A lysine projects from a helix amid several glutamates, and this mix of charges marks the site on the target, an ArnR1-like winged helix-turn-helix domain-containing protein from Sulfolobaceae.

Target sequence: MMSNMGIRRERIEIIYIILNGCKEGSKKTKLMYSSGLNYQVFMRYISELENLGLIKFENGSYFLTEKGEKTLELITEYMKTRNRLMEMRRYLSELLKS

Starting antibody Fv: VH: EVQLQESGPSLVKPSQTLSLTCSVTGDSITSPSGSWIRKFPGNKLEYMGYIMKSGRVSYHPSLKSRISITRDTSKNQYYLQLNSVTTEDTATYYCARGFYMYWGQGTSVTVSS VL: DIVLTQSPATLSVTPGDSVSLSCRASQSGGAFFHWYQQKSHESPRLLIKYQSIRSSGIPSRFSGSGSGTDFTLSINSVETEDFGMYFCQQSLHDPTTFGGGTKLEIK

Backbone model:
């Protein structure tokens, strides 16, 4: 039996998806659909991001604030670095297998 | 590789509107964001404002009543207008991109009668 | 507004010296601190982003550190091309603000 280690999305990855979805404005339903979250979990993230001052609801859409854009840029750098490290780990795993 | 170039008048009379253009090259984004910063005589830097990818703007509170930042995405340009200038607006004006900023060359603007 | 206080205002050194430049924030600001170099008749160049990450192409003799309200740019073995102005910047709290600068000059 082969177990495939399922990778749960990190909280930071979910925040990335939501903030990235807001960078040119997004309606609630489109944003929720792209996040893959159920309504209750989605609304908890939205409330958190609004309370942190990262997103703002205006004219039926969610937009990034200036702080939100800064945060998205940092999370994007984090995701790139994490992916690079995960790739290195995969190479080492293959190399050290015997 | 991003390159930015400021253009506009080098001399503006008091009470007039200062209008500057920032031209961006080497960047293929469709919703350009960017900022305007100025450097006064004496080397003091002041962040003036930022236009976001959505087109929304954020301005320094001290300038909010007389500043406007806009863009034309088809030309890869964004613009600064500063109304009702005084001699205290004499500075080198920079456009910049990103939060750890790629800066243009700067354009010197003197406000004098 | 967050006030960034840089010290010293001027630092006179001989090439080969190691130096530290200070930037102190009026309140704790988190990760959004950056350092810039500006040489005469040039535009600012990003040296260090997010307190401690060297920008692309920046020599390893430059390093950034700090936390809370106190941040330091270190130059290990100053070279002749390093003379000029150095500015810190915060962008966590609106509006974005800059320090007053430190001039690094030849002794």
């Amino acid at each position: 039996m082969m177990s495939n280690m399922g990778i749960r999305r990190e909280r930071i990855e979910i925040i990335y998806i939501i903030l990235n979805g807001c960078k040119e404005g997004s309606k609630k339903t489109k944003l929720m659909y792209s996040s893959g979250l159920n309504y209750q979990v989605f609304m908890r993230y939205i409330s958190e991001l609004e309370n942190l001052g990262l997103i703002k609801f205006e004219n039926g859409s969610y937009f990034l604030t200036e702080k939100g854009e800064k945060t998205l840029e940092l999370i994007t750098e984090y995701m790139k670095t994490r992916n690079r490290l995960m790739e290195m780990r995969r190479y080492l795993s293959e190399l050290l297998k015997s | 590789e991003v390159q930015l170039q400021e253009s506009g008048p080098s001399l503006v009379k008091p009470s007039q509107t200062l209008s500057l253009t920032c031209s961006v090259t080497g960047d293929s984004i469709t919703s350009p964001s960017g900022s305007w910063i100025r450097k006064f005589p004496g080397n003091k830097l002041e962040y003036m404002g930022y236009i976001m990818k959505s087109g929304r703007v954020s301005y320094h509170p001290s300038l909010k009543s007389r500043i406007s930042i806009t863009r034309d995405t088809s030309k890869n340009q964004y613009y600064l207008q500063l109304n009702s200038v005084t001699t205290e607006d004499t500075a080198t004006y920079y456009c910049a991109r990103g939060f750890y900023m790629y800066w243009g060359q700067g354009t010197s603007v003197t406000v004098s009668s | 507004d967050i006030v960034l206080t840089q010290s010293p205002a001027t630092l006179s050194v001989t090439p080969g010296d190691s130096v530290s430049l200070s930037c102190r924030a009026s309140q704790s600001g988190g990760a959004f601190f950056h350092w810039y170099q500006q040489k005469s008749h040039e535009s600012p160049r990003l040296l260090i982003k997010y307190q401690s990450i060297r920008s692309s192409g920046i020599p390893s003799r430059f390093s950034g550190s700090g936390s809370g309200t106190d941040f330091t740019l270190s130059i290990n073995s100053v070279e002749t091309e390093d003379f000029g102005m150095y500015f810190c910047q915060q962008s966590l709290h609106d509006p974005t603000t800059f320090g007053g600068g430190t001039k690094l000059e030849i002794k």

Binder residues are marked HC (heavy chain) or LC (light chain) and numbered sequentially along each chain; unmarked residues are the target's. All structures and outcomes here are computed predictions, and real binding may differ. Each variant is made from, and compared with, the best design so far, called the reference.

HC Phe99 lies against Glu69, Lys70 and Glu73, so what does HC Phe99Lys do? The predicted effect is negative, and the binder cannot be placed reliably. Despite the nearby glutamates, a positive charge may be unwelcome beside Lys70.

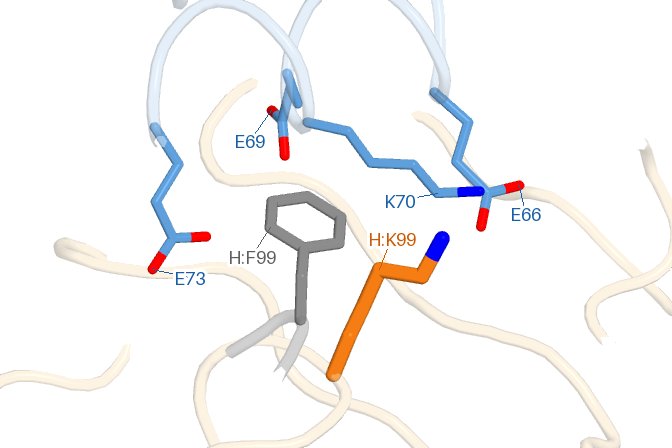
HC Phe99Lys, old side chain gray and new orange, with the target's Glu66, Glu69, Lys70 and Glu73 in blue. Only one of the repeated predictions is pictured each time, with dashes for its possible hydrogen bonds; the text goes by what most predictions agree on, which may be fewer bonds.

What of LC Thr96Tyr, at a position that only grazes Lys70? Here the predicted effect is strongly negative. No dependable pose emerges, perhaps because there is too little room for a ring.

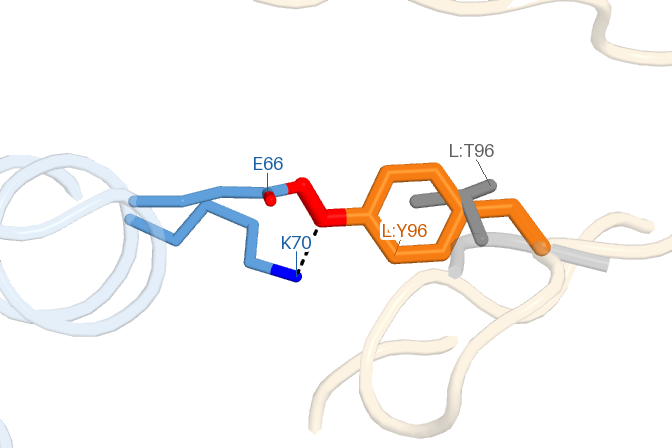
LC Thr96Tyr with Glu66 and Lys70.

HC Arg56 rests on Phe63 and forms a salt bridge with Glu58, close to the like charge of Lys56, while LC Leu92 brushes Lys70. How do HC Arg56Ile and LC Leu92Asn fare together? Their predicted effect is positive, and this variant becomes the reference. The isoleucine keeps the Phe63 contact, the asparagine has no steady partner, and LC Tyr50 gains packing against Glu77. Relief of charge repulsion might contribute, but neither edit is tested alone.

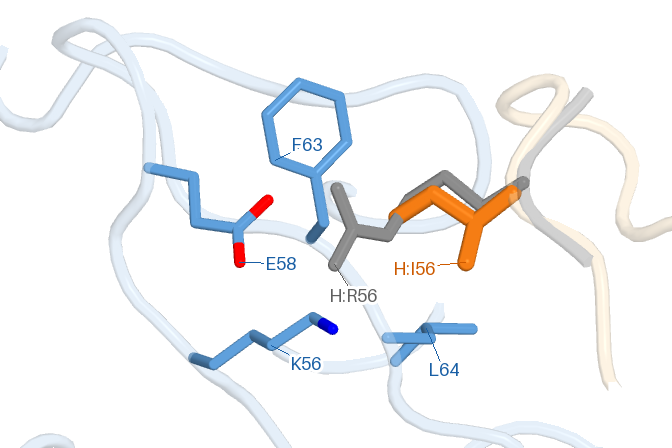
HC Arg56Ile with Lys56, Glu58, Phe63 and Leu64.

What follows from LC Phe32Ser, where the ring covers Lys70 and Leu74? The predicted effect is strongly negative, with no reliable pose. Serine is probably too small and polar to cover the leucine and the lysine's hydrocarbon stem.

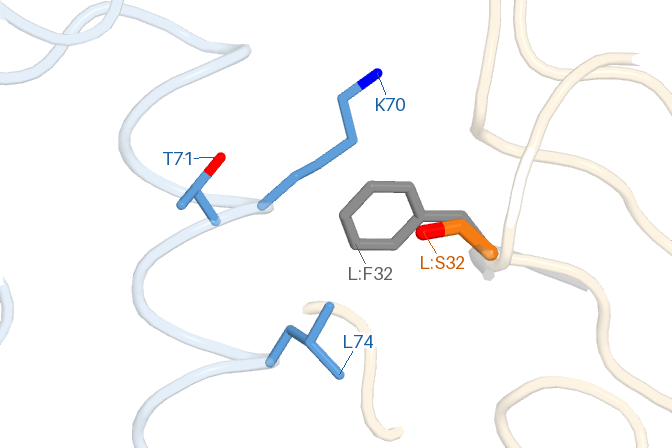
LC Phe32Ser with Lys70, Thr71 and Leu74.

HC Pro32 has no steady contact, whereas HC Phe99 now touches Glu66, Glu69, Lys70 and Glu73, its backbone hydrogen-bonding to Glu73. What if HC Pro32Lys and HC Phe99Leu join LC Phe32Trp, over Lys70 and Leu74? Together they have a strongly negative predicted effect. The complex is uncertain; tryptophan may be too bulky, though any of the edits could contribute.

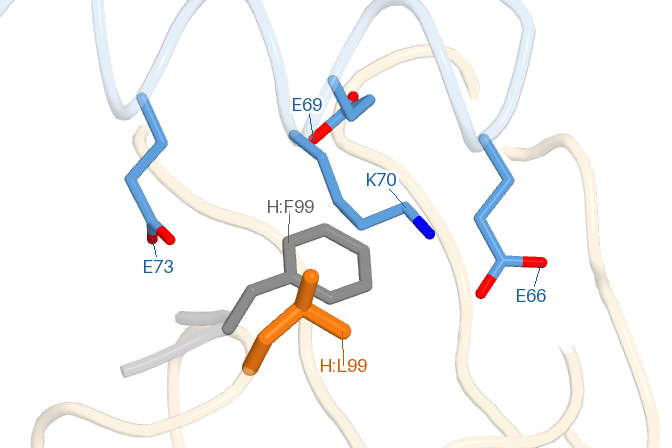
HC Phe99Leu with Glu66, Glu69, Lys70 and Glu73.

And if HC Phe99Leu and LC Phe32Trp come instead with HC Met52Phe, replacing a methionine that lies along Thr65, Glu66 and Glu69? Again the predicted effect is strongly negative and the pose unresolved. Suspicion falls on the two shared edits, without separating them.

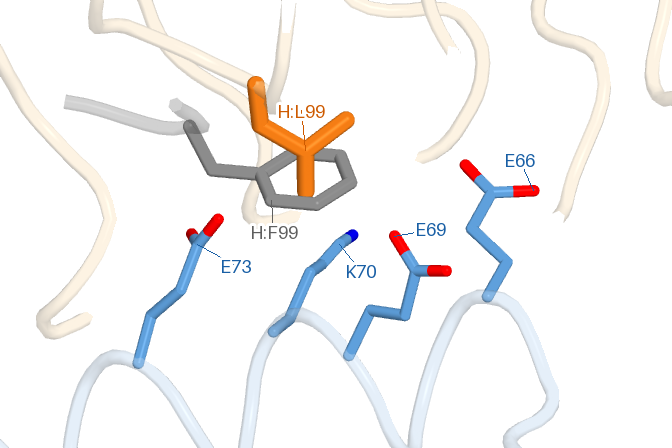
HC Phe99Leu beside Glu66, Glu69, Lys70 and Glu73.

What happens when HC Met52Phe and HC Phe99Leu are combined with HC Ile56Arg, at the position touching Phe63? The predicted effect is positive, and all three edits enter the reference. The binder shifts: HC Phe52 keeps the methionine's partners, HC Leu99 meets Lys70 and Glu73, and HC Arg56 hydrogen-bonds to the Leu64 backbone. HC Tyr47 and HC Tyr50 also gain packing on Glu66. This suggests that LC Trp32 is the obstacle in the preceding variants, although the restored arginine could also make the difference.

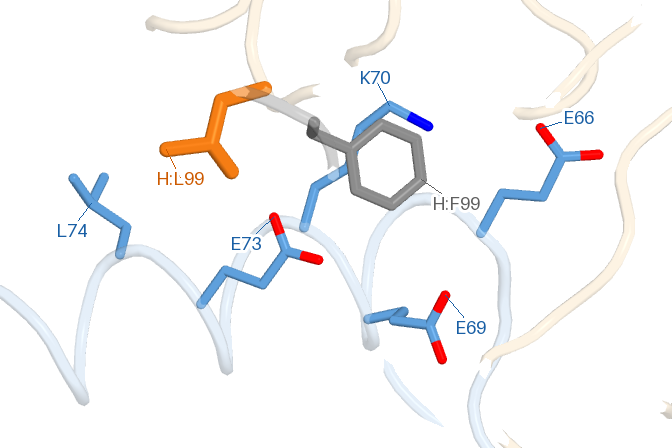
HC Phe99Leu with Glu66, Glu69, Lys70, Glu73 and Leu74.

HC Tyr50 leans on Glu66 and Glu69 and hydrogen-bonds to the latter. How does HC Tyr50Ile compare? Its predicted effect is strongly negative. The isoleucine finds no steady contact, the pose moves, and HC Tyr47 loses Glu66. Tyrosine probably supplies both reach and a hydrogen-bond donor suited to a carboxylate.

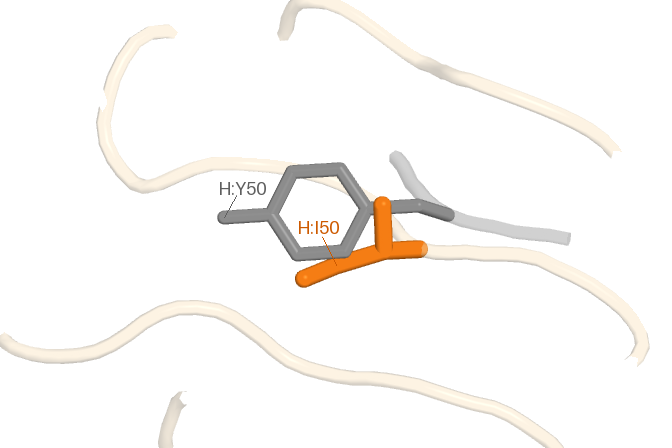
HC Tyr50Ile, with no target residue near enough to draw.

What does HC Phe52Ala do where the ring spans Thr65, Glu66 and Glu69? A large negative effect is predicted. Alanine scarcely reaches Glu69, and HC Tyr50 loses its hold on that glutamate too, so a large hydrophobic side chain here seems to support neighbouring contacts.

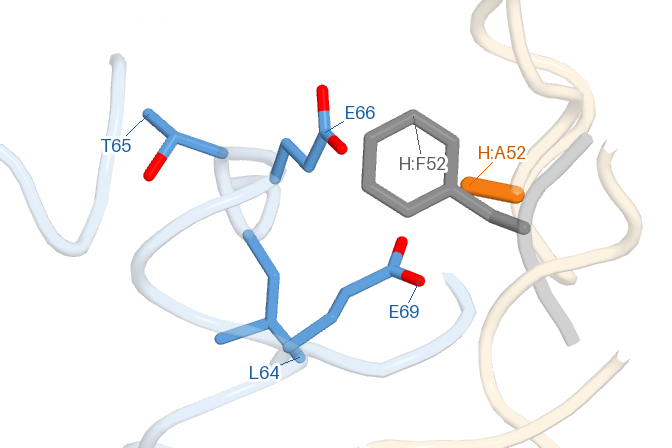
HC Phe52Ala with Leu64, Thr65, Glu66 and Glu69.

HC Lys53 forms a salt bridge with Glu73 and a backbone hydrogen bond to Glu69; LC Asp94 bonds to the backbone of Glu66 and Lys67, despite Glu66's like charge. What do HC Lys53Ile and LC Asp94Ser bring? Their predicted effect is negative. In a shifted pose, the isoleucine touches Lys23 and Glu73, and the serine hydrogen-bonds to Glu66. These contacts may not repay the lost salt bridge and backbone bonds.

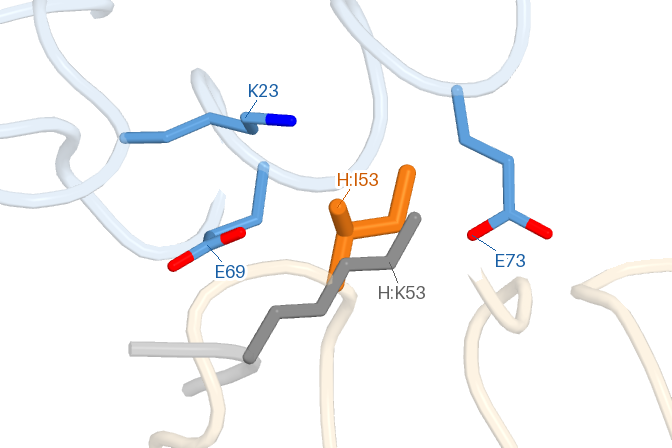
HC Lys53Ile with Lys23, Glu69 and Glu73.

HC Ser33 skims Glu69 and Glu73, HC Tyr50 holds Glu66 and Glu69, and LC Tyr50 rests on Leu74. What about HC Ser33Gln, HC Tyr50His and LC Tyr50Val? The effect is predicted to be negative. Histidine keeps the Glu69 hydrogen bond, valine still meets Leu74, and glutamine only brushes Glu69. However, HC Lys53 loses Glu69 and its salt bridge to Glu73, which may explain the cost.

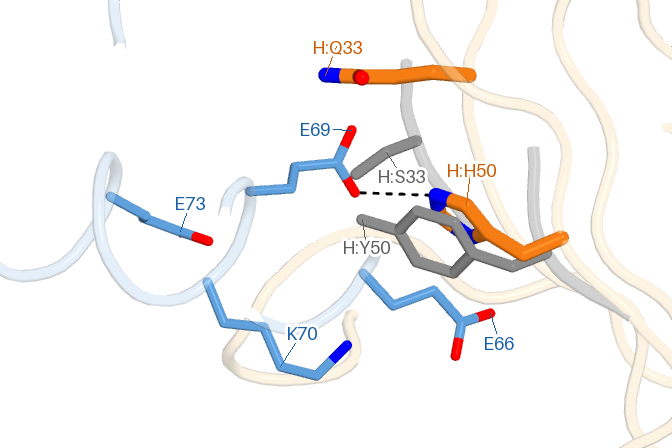
HC Tyr50His and HC Ser33Gln with Glu66, Glu69, Lys70 and Glu73.

What does HC Pro32Lys do alone, at a position with no steady contact? The predicted effect is positive, so the reference takes this edit. The lysine only grazes Glu73, while HC Phe52 gains contact with Leu64. A freer loop or an added charge near the glutamates could help, but direct contacts explain little.

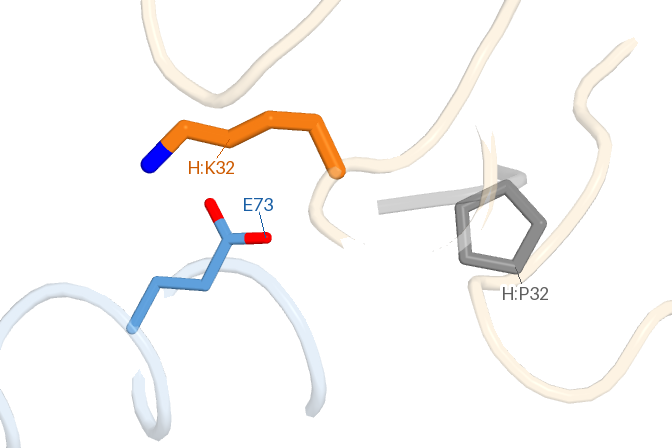
HC Pro32Lys with Glu73.

HC Phe52 now spans Leu64, Thr65, Glu66 and Glu69, HC Arg56 engages Phe63 and the Leu64 backbone, and LC Ser91 adjoins Lys70. How do HC Phe52Met, HC Arg56Leu and LC Ser91Asn fare? The predicted effect is strongly negative, leaving no trustworthy pose. Earlier references accept HC Met52 and HC Ile56, so crowding by LC Asn91 is plausible, though unproven.

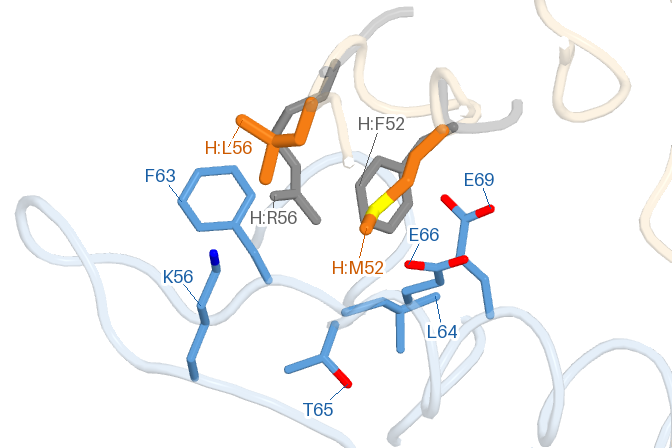
HC Phe52Met and HC Arg56Leu with Lys56, Phe63, Leu64, Thr65, Glu66 and Glu69.

HC Ser54 lightly touches Lys23 and Glu24, and LC Phe32 covers Lys67, Lys70, Thr71 and Leu74. What comes of HC Ser54Asn with LC Phe32His? A negative effect is predicted. Asparagine hydrogen-bonds to the Lys23 backbone and histidine to Thr71, but the ring's Lys67 contact disappears. New hydrogen bonds may not compensate for less hydrophobic cover.

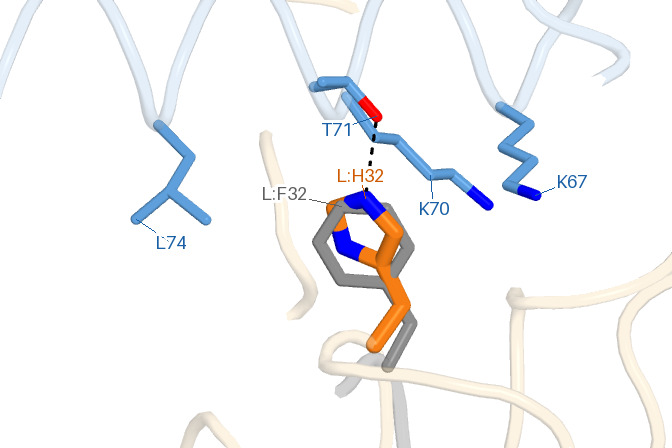
LC Phe32His with Lys67, Lys70, Thr71 and Leu74.

LC Ser91 sits against Lys70, HC Ser33 skims Glu69 and Glu73, and LC Thr96 grazes Glu66 and Lys70. What results from HC Ser33Asn, LC Ser91Thr and LC Thr96Val? Their predicted effect is strongly negative, and the binder's placement becomes uncertain. Added bulk or a lost hydroxyl near Lys70 could be responsible.

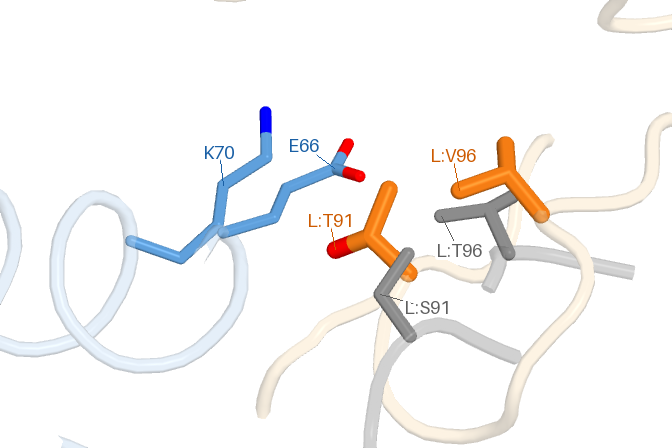
LC Ser91Thr and LC Thr96Val with Glu66 and Lys70.

How does HC Ser33Lys do, at the edge of Glu69 and Glu73? The predicted effect is strongly negative, with no convincing pose. The charge looks complementary, but a long side chain probably does not fit.

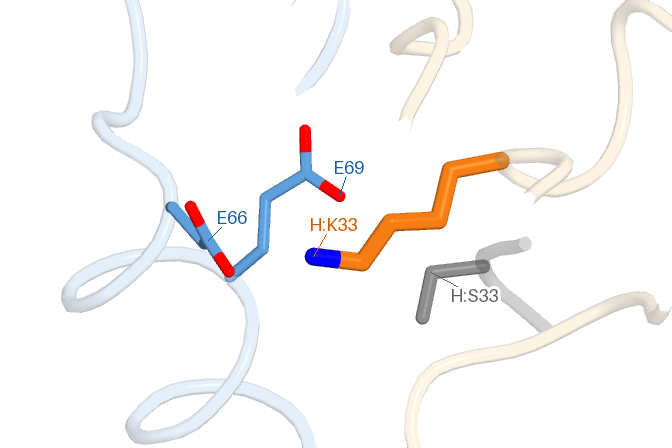
HC Ser33Lys with Glu66 and Glu69.

HC Leu99 contacts Lys70 and Glu73, and LC Asp94 holds the backbone of Glu66 and Lys67. What if HC Leu99Ser and LC Asp94Ser accompany HC Ser33Gly, beside Glu69 and Glu73? The predicted effect is about neutral, and the reference stays. Glycine remains in faint contact, LC Ser94 has no steady partner, and HC Ser99 touches Lys70 while hydrogen-bonding to Glu73. That bond may offset the losses.

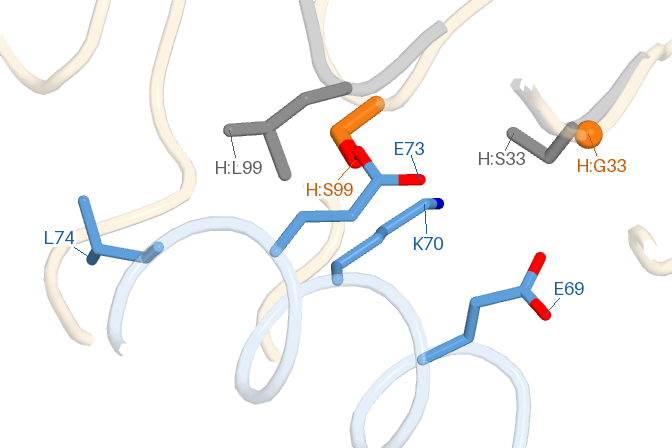
HC Leu99Ser and HC Ser33Gly with Glu69, Lys70, Glu73 and Leu74.

The best design overall carries HC Pro32Lys, HC Met52Phe, HC Phe99Leu and LC Leu92Asn. Relative to the start, the predicted effect is strongly positive, and the interface is modelled with confidence.

Final sequence: VH: EVQLQESGPSLVKPSQTLSLTCSVTGDSITSKSGSWIRKFPGNKLEYMGYIFKSGRVSYHPSLKSRISITRDTSKNQYYLQLNSVTTEDTATYYCARGLYMYWGQGTSVTVSS VL: DIVLTQSPATLSVTPGDSVSLSCRASQSGGAFFHWYQQKSHESPRLLIKYQSIRSSGIPSRFSGSGSGTDFTLSINSVETEDFGMYFCQQSNHDPTTFGGGTKLEIK

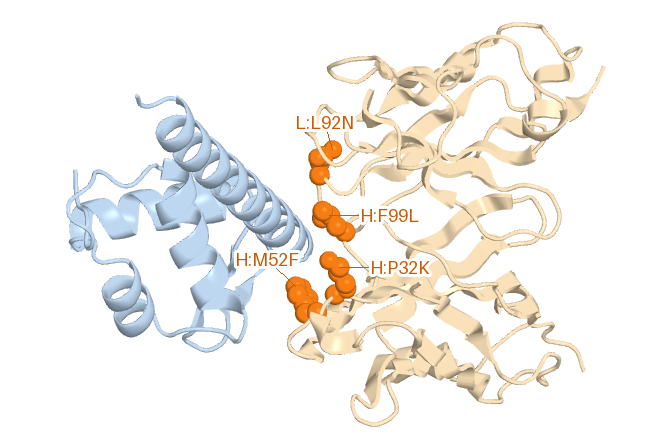
The final complex, target pale blue and binder pale orange, with side chains that differ from the start as orange spheres.

For this target, the predictions favor hydrogen-bond donors facing the glutamates: HC Tyr47 and HC Ser58 at Glu66, HC Tyr50 at Glu69, and positively charged HC Lys53 at Glu73. They also favor hydrophobic cover, with HC Phe52 over Leu64 to Glu66 and Glu69, and LC Phe32 over Lys70 and Leu74. HC Arg56, LC Asn92 and LC Asp94 add hydrogen bonds whose individual worth is untested, and lysine is preferred to proline at HC position 32.

HC position 99 accepts phenylalanine, leucine or serine in suitable company, but lysine is disfavored there. The predictions also argue against removing the bulk at HC positions 50 and 52 or the phenyl ring at LC position 32, and for keeping HC Ser33, LC Thr96 and probably LC Ser91 small.